# Mutating a minibinder against an actinomycete deaminase

The target is a deaminase from Actinomycetes, or possibly one domain of it.

Target sequence: MRSLVYLVATSLDGFIAGPGGDTSVLEEDLESAAAALAAYPDTCPAHLREVFGISGPPVRFDTVVMGAATHRPALAAGLTSAYPHLTQYVATHADLPEDPTQHRWEGDLAARVRELKAAPGGDIWLCGGGDLAGQLVEEIDEIHLKVHPVLLGEGVPVVRGAGLRRFTHVSSSTLAGGVVLSVYTARASGA

The site of interest includes helical stretches around the target's Leu30, Val51 and Ala77, neighbouring loops, and strand residues such as Lys146. The binder has 65 residues and three helices.

Starting binder: REFTFEDFKEFLAKFKKRGPDGKDFIESYLKNPKDPDKDGDDDEESRELVLFIKMIMKMLRFTFR

All structures and outcomes here come from computation, and no affinity has been measured. Each mutant is built on the incumbent, the best design so far, and compared with it. Mutations always refer to the binder and come in pairs, so neither can take sole credit or blame.

## 1. F62Y/F64Y

Q: The starting binder has no reliable pose, so no contacts can be assigned to Phe62 in helix 3 or Phe64 in the tail. What happens when each gains a hydroxyl?

A: The pair is predicted to be tolerated, with no real gain, and the incumbent stays. Tyr62 rests on the target's Ala77, while Tyr64 lies against Leu37, Thr43 and Pro45 and hydrogen-bonds to Lys146. These contacts do not explain the lack of improvement.

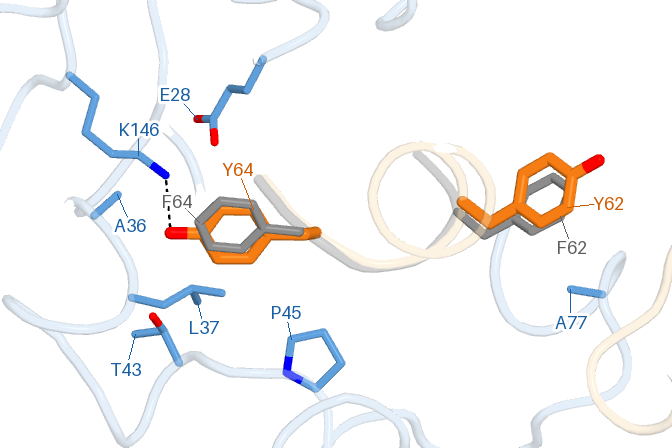
F62Y/F64Y near the target's Leu37, Ala77 and Lys146, with old side chains gray, new ones orange and target residues blue. Dashes in these pictures mark polar contacts in a single prediction; only those that persist from model to model count as bonds in the text.

## 2. M57W/L60V

Q: Met57 and Leu60, in helix 3, have no established partners. How does enlarging one and shortening the other fare?

A: The mutant underperforms in silico and is dropped. Its placement is also uncertain, so contacts offer no explanation.

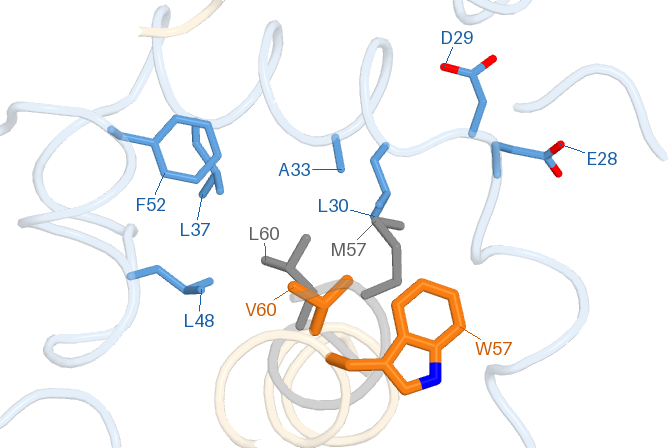
M57W/L60V beside the target's Leu30, Leu37 and Leu48.

## 3. F5M/K23E

Q: Phe5 in helix 1 and Lys23 in helix 2 also lack known contacts. What follows from losing a ring and reversing a charge?

A: The score is essentially unchanged, and the incumbent remains. With neither design reliably docked, this says little about either position.

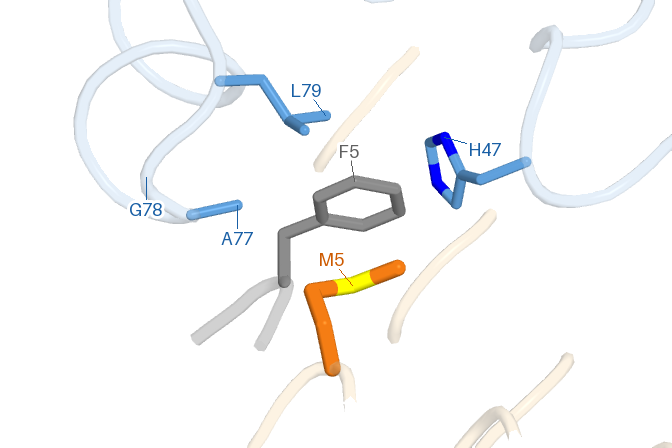
F5M near the target's His47, Ala77 and Leu79.

## 4. F8L/D21P

Q: Neither Phe8 in helix 1 nor Asp21 in the following loop has a defined partner. What do a smaller hydrophobe and a rigid proline do?

A: They are predicted to be damaging and are discarded. No dependable pose emerges to show why.

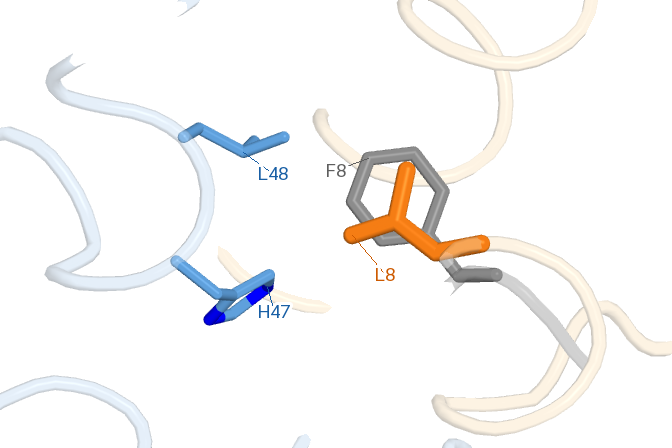
F8L beside the target's His47 and Leu48.

## 5. R61N/R65K

Q: Arg61 in helix 3 and the terminal Arg65 have no assignable contacts. Does it matter if one becomes neutral and the other lysine?

A: The mutant is level with the incumbent by the score and does not replace it. Its position on the target stays unresolved.

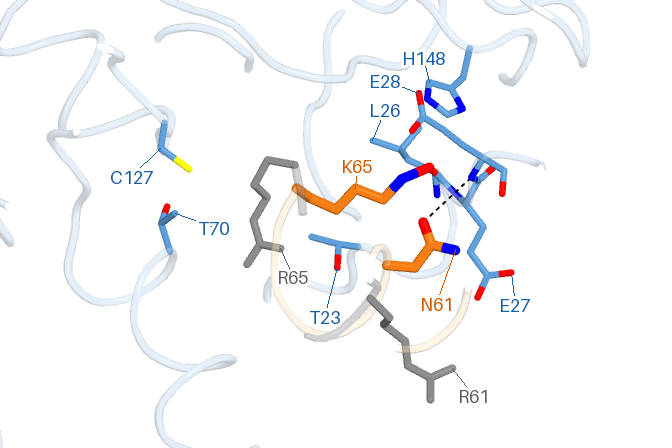
R61N/R65K near the target's Thr23, Glu28, Thr70 and Cys127.

## 6. F3V/F64Y

Q: What happens when Phe3, near the N-terminus, shrinks and Phe64 again becomes tyrosine, both without established contacts beforehand?

A: The pair is predicted to be neutral and is not kept. This time there is no trustworthy pose, so Tyr64 evidently does not secure one by itself.

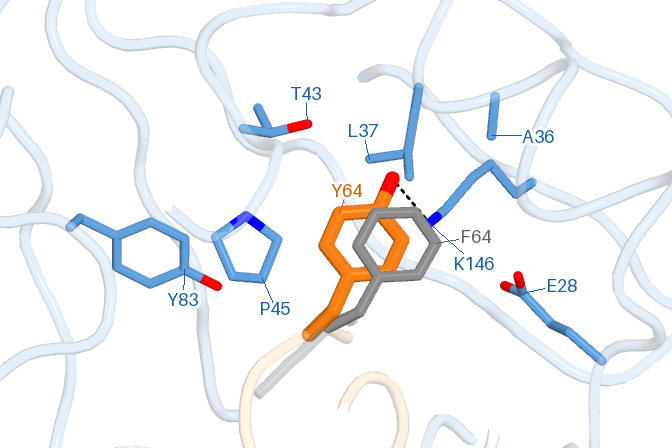
F64Y among the target's Leu37, Thr43, Pro45 and Lys146.

## 7. K23W/L60D

Q: Lys23 and Leu60 still have no known partners. What comes of making the first aromatic and the second acidic?

A: The mutant is inferior by the score and is set aside. Aspartate is a poor helix former, which may contribute, but no reliable interface shows the cause.

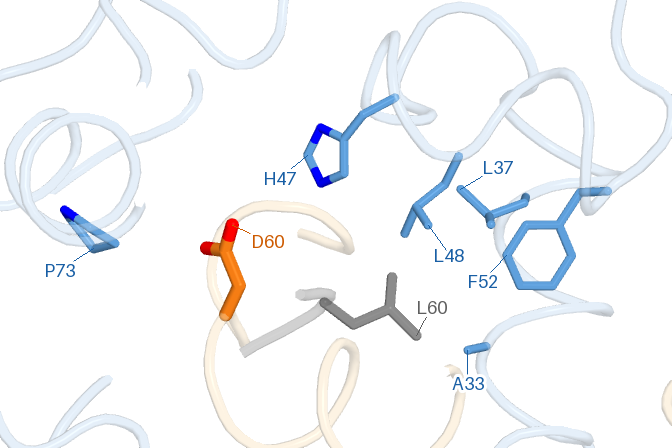
L60D near the target's Leu37, Leu48 and Phe52.

## 8. D21L/K23R

Q: Loop residue Asp21 and nearby Lys23 have no defined contacts. What if the acid becomes leucine and the lysine arginine?

A: This mutant is predicted to bind far more tightly and becomes the incumbent. It has a credible pose, with Leu21 against the target's Val51 and Arg23 just grazing Phe52 and Gly53. Leucine plausibly suits the nonpolar Val51 better than a carboxylate, which might also be repelled by Glu50. Arginine's share cannot be separated.

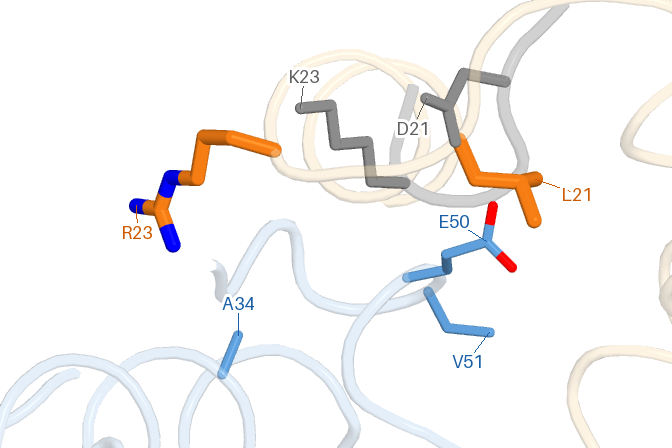
D21L/K23R in superimposed designs, near the target's Glu50 and Val51.

## 9. L60Y/T63M

Q: In helix 3, Leu60 touches the target's Leu48 and Phe52. Thr63 meets Pro45 and Ala82, with a backbone hydrogen bond to Tyr83. How do larger residues fare?

A: They are predicted to weaken binding and are dropped. Tyr60 hydrogen-bonds to the target's Glu28 and contacts Ala33, Leu37 and Leu48, but loses Phe52. Met63 adds Leu79 but loses the bond to Tyr83. The new contacts apparently fail to repay those lost.

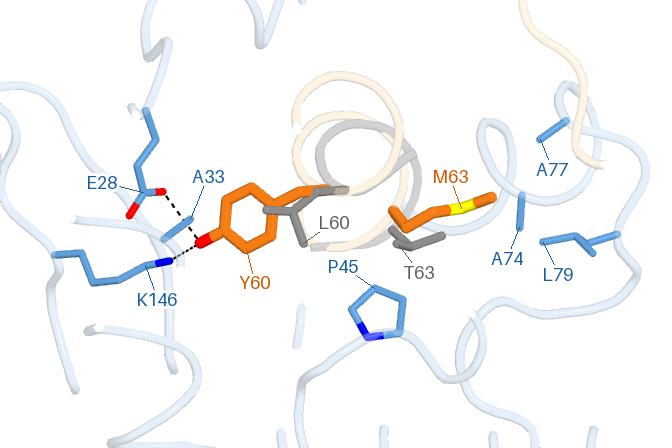
L60Y/T63M near the target's Glu28, Ala33, Pro45 and Leu79.

## 10. F5L/G22P

Q: Phe5 sits against the target's His47 and Leu79, while loop residue Gly22 hydrogen-bonds to Glu50 and Val51, backbone to backbone. What do leucine and proline do here?

A: The mutant is predicted to bind far more weakly and is rejected. The pose becomes unreliable. Proline has no amide hydrogen and restricts the backbone, so it could disrupt the loop's bonds, while Leu5 may cover less surface.

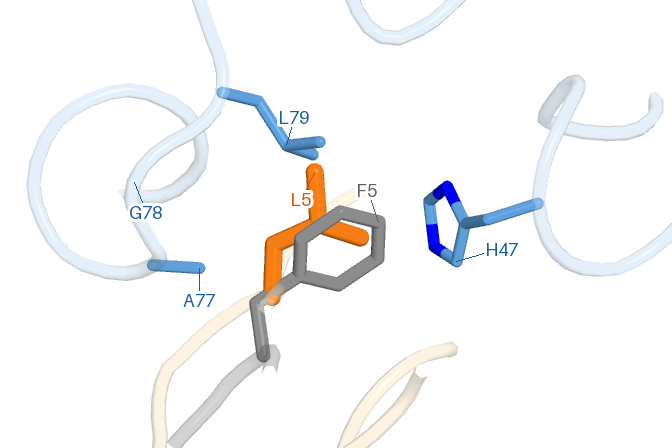
F5L near the target's His47 and Leu79.

## 11. F8W/F25L

Q: Phe8 contacts the target's His47 and Leu48, and Phe25 in helix 2 only brushes Val51. What if the first grows and the second shrinks?

A: The pair underperforms badly in silico, leaving the incumbent in place. Trp8 keeps both partners, reaches the target's Val51 and hydrogen-bonds to the His47 backbone. Leu25 makes no lasting contact. The binder's Ile26 and Phe52 now meet Val51, but Leu21 loses it. The repacking may displace a useful loop contact.

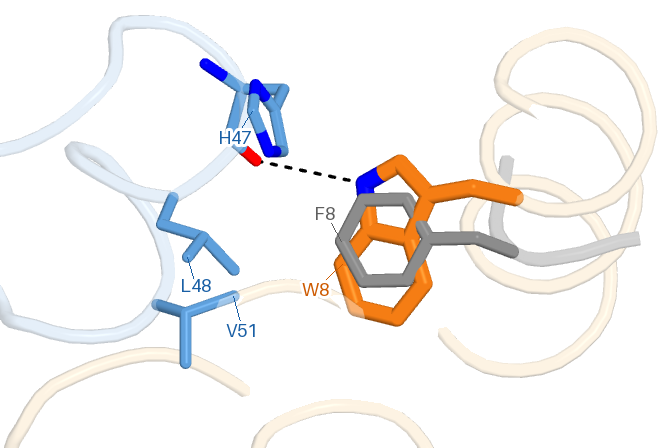
F8W beside the target's His47, Leu48 and Val51.

## 12. F5Q/R23K

Q: Phe5 lies on the target's His47 and Leu79, and Arg23 skims Phe52 and Gly53. What results from a polar residue at 5 and a return to lysine at 23?

A: Predicted binding weakens, and the mutant is not kept. Gln5 retains the target's Leu79 but loses His47, Lys23 skims the same residues as arginine, and Leu21 gains Glu50. The missing ring is a plausible cause, though the reversion may also matter.

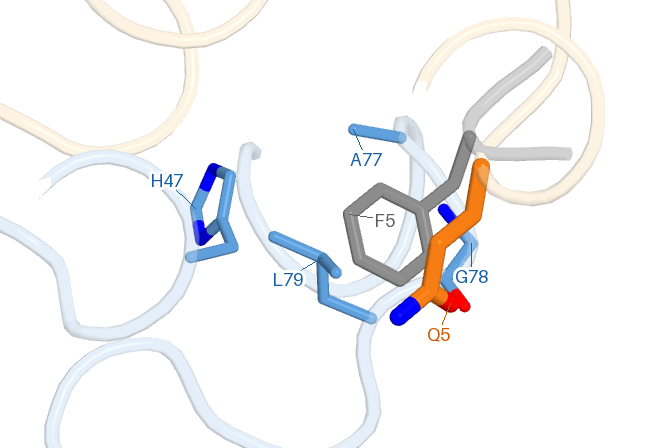
F5Q near the target's His47 and Leu79.

## 13. R23S/M57Y

Q: Arg23 has only glancing contacts, while Met57 rests on the target's Asp29 and Leu30. How do serine and tyrosine compare?

A: They are far inferior by the score and are discarded. No convincing pose survives. A ring may fit poorly where flexible methionine lies, consistent with the Trp57 mutant, but losing arginine could contribute.

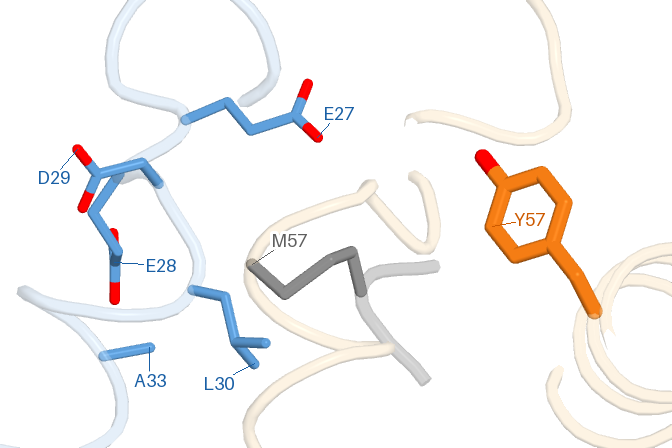
M57Y in superimposed designs, near the target's Asp29 and Leu30.

## 14. L21I/F64S

Q: Leu21 touches the target's Val51, and Phe64 covers Ala36, Leu37 and Thr43. What is the effect of an isomer at 21 and a small polar residue at 64?

A: The pair is predicted to be severely damaging, so the incumbent stands. Ile21 still meets the target's Val51, but Ser64 merely brushes Tyr83. Gly22 loses its backbone bonds, and Ile26 loses the target's Phe52. Uncovering the largely nonpolar patch probably costs, and isoleucine's branching may also disturb the loop.

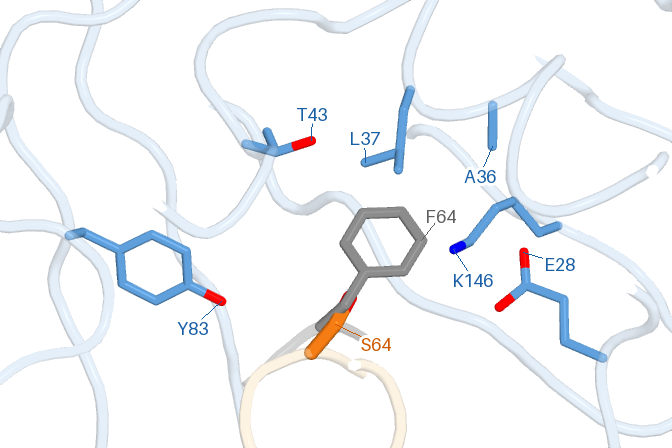
F64S near the target's Ala36, Leu37, Thr43 and Tyr83.

## 15. L30I/I56T

Q: The binder's Leu30, in helix 2, contacts the target's Leu30 and Glu31. Ile56, in helix 3, contacts the target's Val51 and Phe52. What do isoleucine and threonine bring?

A: The mutant outperforms the incumbent in silico and takes its place. Ile30 keeps both partners, while Thr56 keeps only the target's Phe52. The binder's Ile26 and Phe52 now reach Val51, and Leu21 adds Glu50. The smaller threonine may let its neighbours settle around Val51 without displacing Leu21.

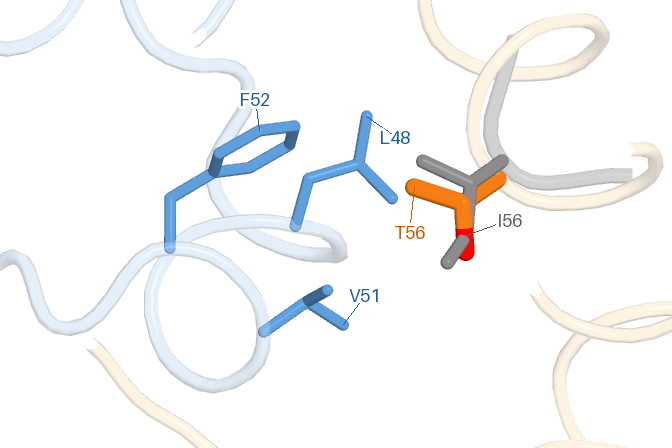
I56T beside the target's Leu48, Val51 and Phe52.

## 16. L60I/F62H

Q: Leu60 now nestles against the target's Leu37, Pro45 and Leu48, and Phe62 against Ala77. What happens with different branching and a more polar ring?

A: Much weaker binding is predicted, and the mutant is dropped. Its pose is uncertain. These nonpolar surfaces may need leucine's shape, phenylalanine's hydrophobicity, or both.

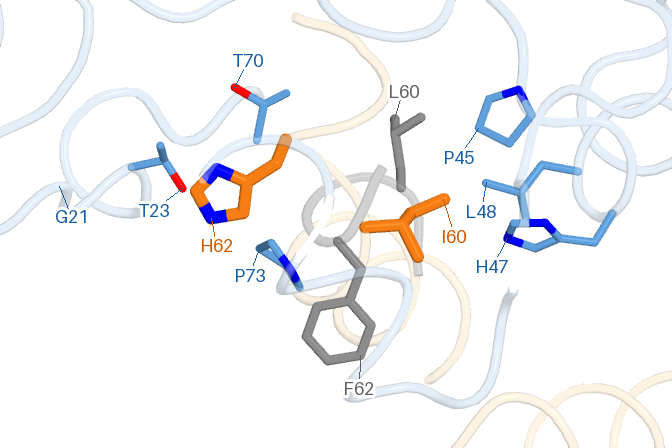
L60I/F62H in superimposed designs, near the target's Pro45, Leu48 and Pro73.

## 17. K9Y/F62I

Q: Lys9 in helix 1 has no persistent target contact, and Phe62 rests on the target's Ala77. What if 9 gains a ring and 62 loses one?

A: The mutant is far inferior by the score and is rejected. It cannot be placed reliably. Isoleucine is nonpolar, so position 62 may need a large ring as well as hydrophobicity, although Tyr9 could be responsible.

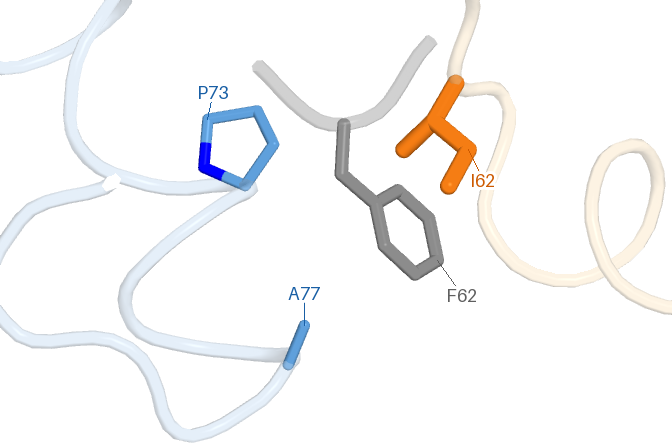
F62I in superimposed designs, near the target's Pro73 and Ala77.

## What this target wants

The best design carries D21L/K23R and L30I/I56T. It is far superior to the start by the score, with a confidently modelled interface.

Final binder: REFTFEDFKEFLAKFKKRGPLGRDFIESYIKNPKDPDKDGDDDEESRELVLFIKMTMKMLRFTFR

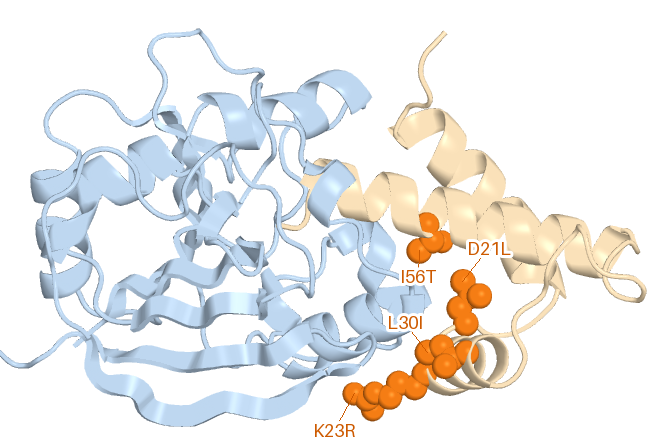
The final complex, with the target pale blue, the binder pale orange and side chains that differ from the start as orange spheres.

The predictions favor nonpolar packing around the target's Val51 and Phe52, supplied by the binder's Leu21, Ile26, Phe52 and the compact Thr56. Beside them, Gly22 provides backbone hydrogen bonds, and the untested Lys16 forms a salt bridge with the target's Glu50. Arg23 belongs to the largest gain, though its role is unclear.

Elsewhere they favor phenylalanines at 5 and 8 against the target's His47, at 62 on Ala77, and at 64 over Ala36, Leu37 and Thr43. Aliphatic Ile30 and flexible Met57 cover the target's Leu30, and Thr63 sits against Pro45. Leu60 looks particularly worth keeping, since every mutant replacing it underperforms.

With the caution that each was tested alongside another mutation, the predictions argue against proline at 22, bulkier rings at 8 and 57, and smaller or strongly polar replacements at 5, 62 and 64. Added hydrogen bonds bring no predicted gain in the mutants that also disturb existing packing.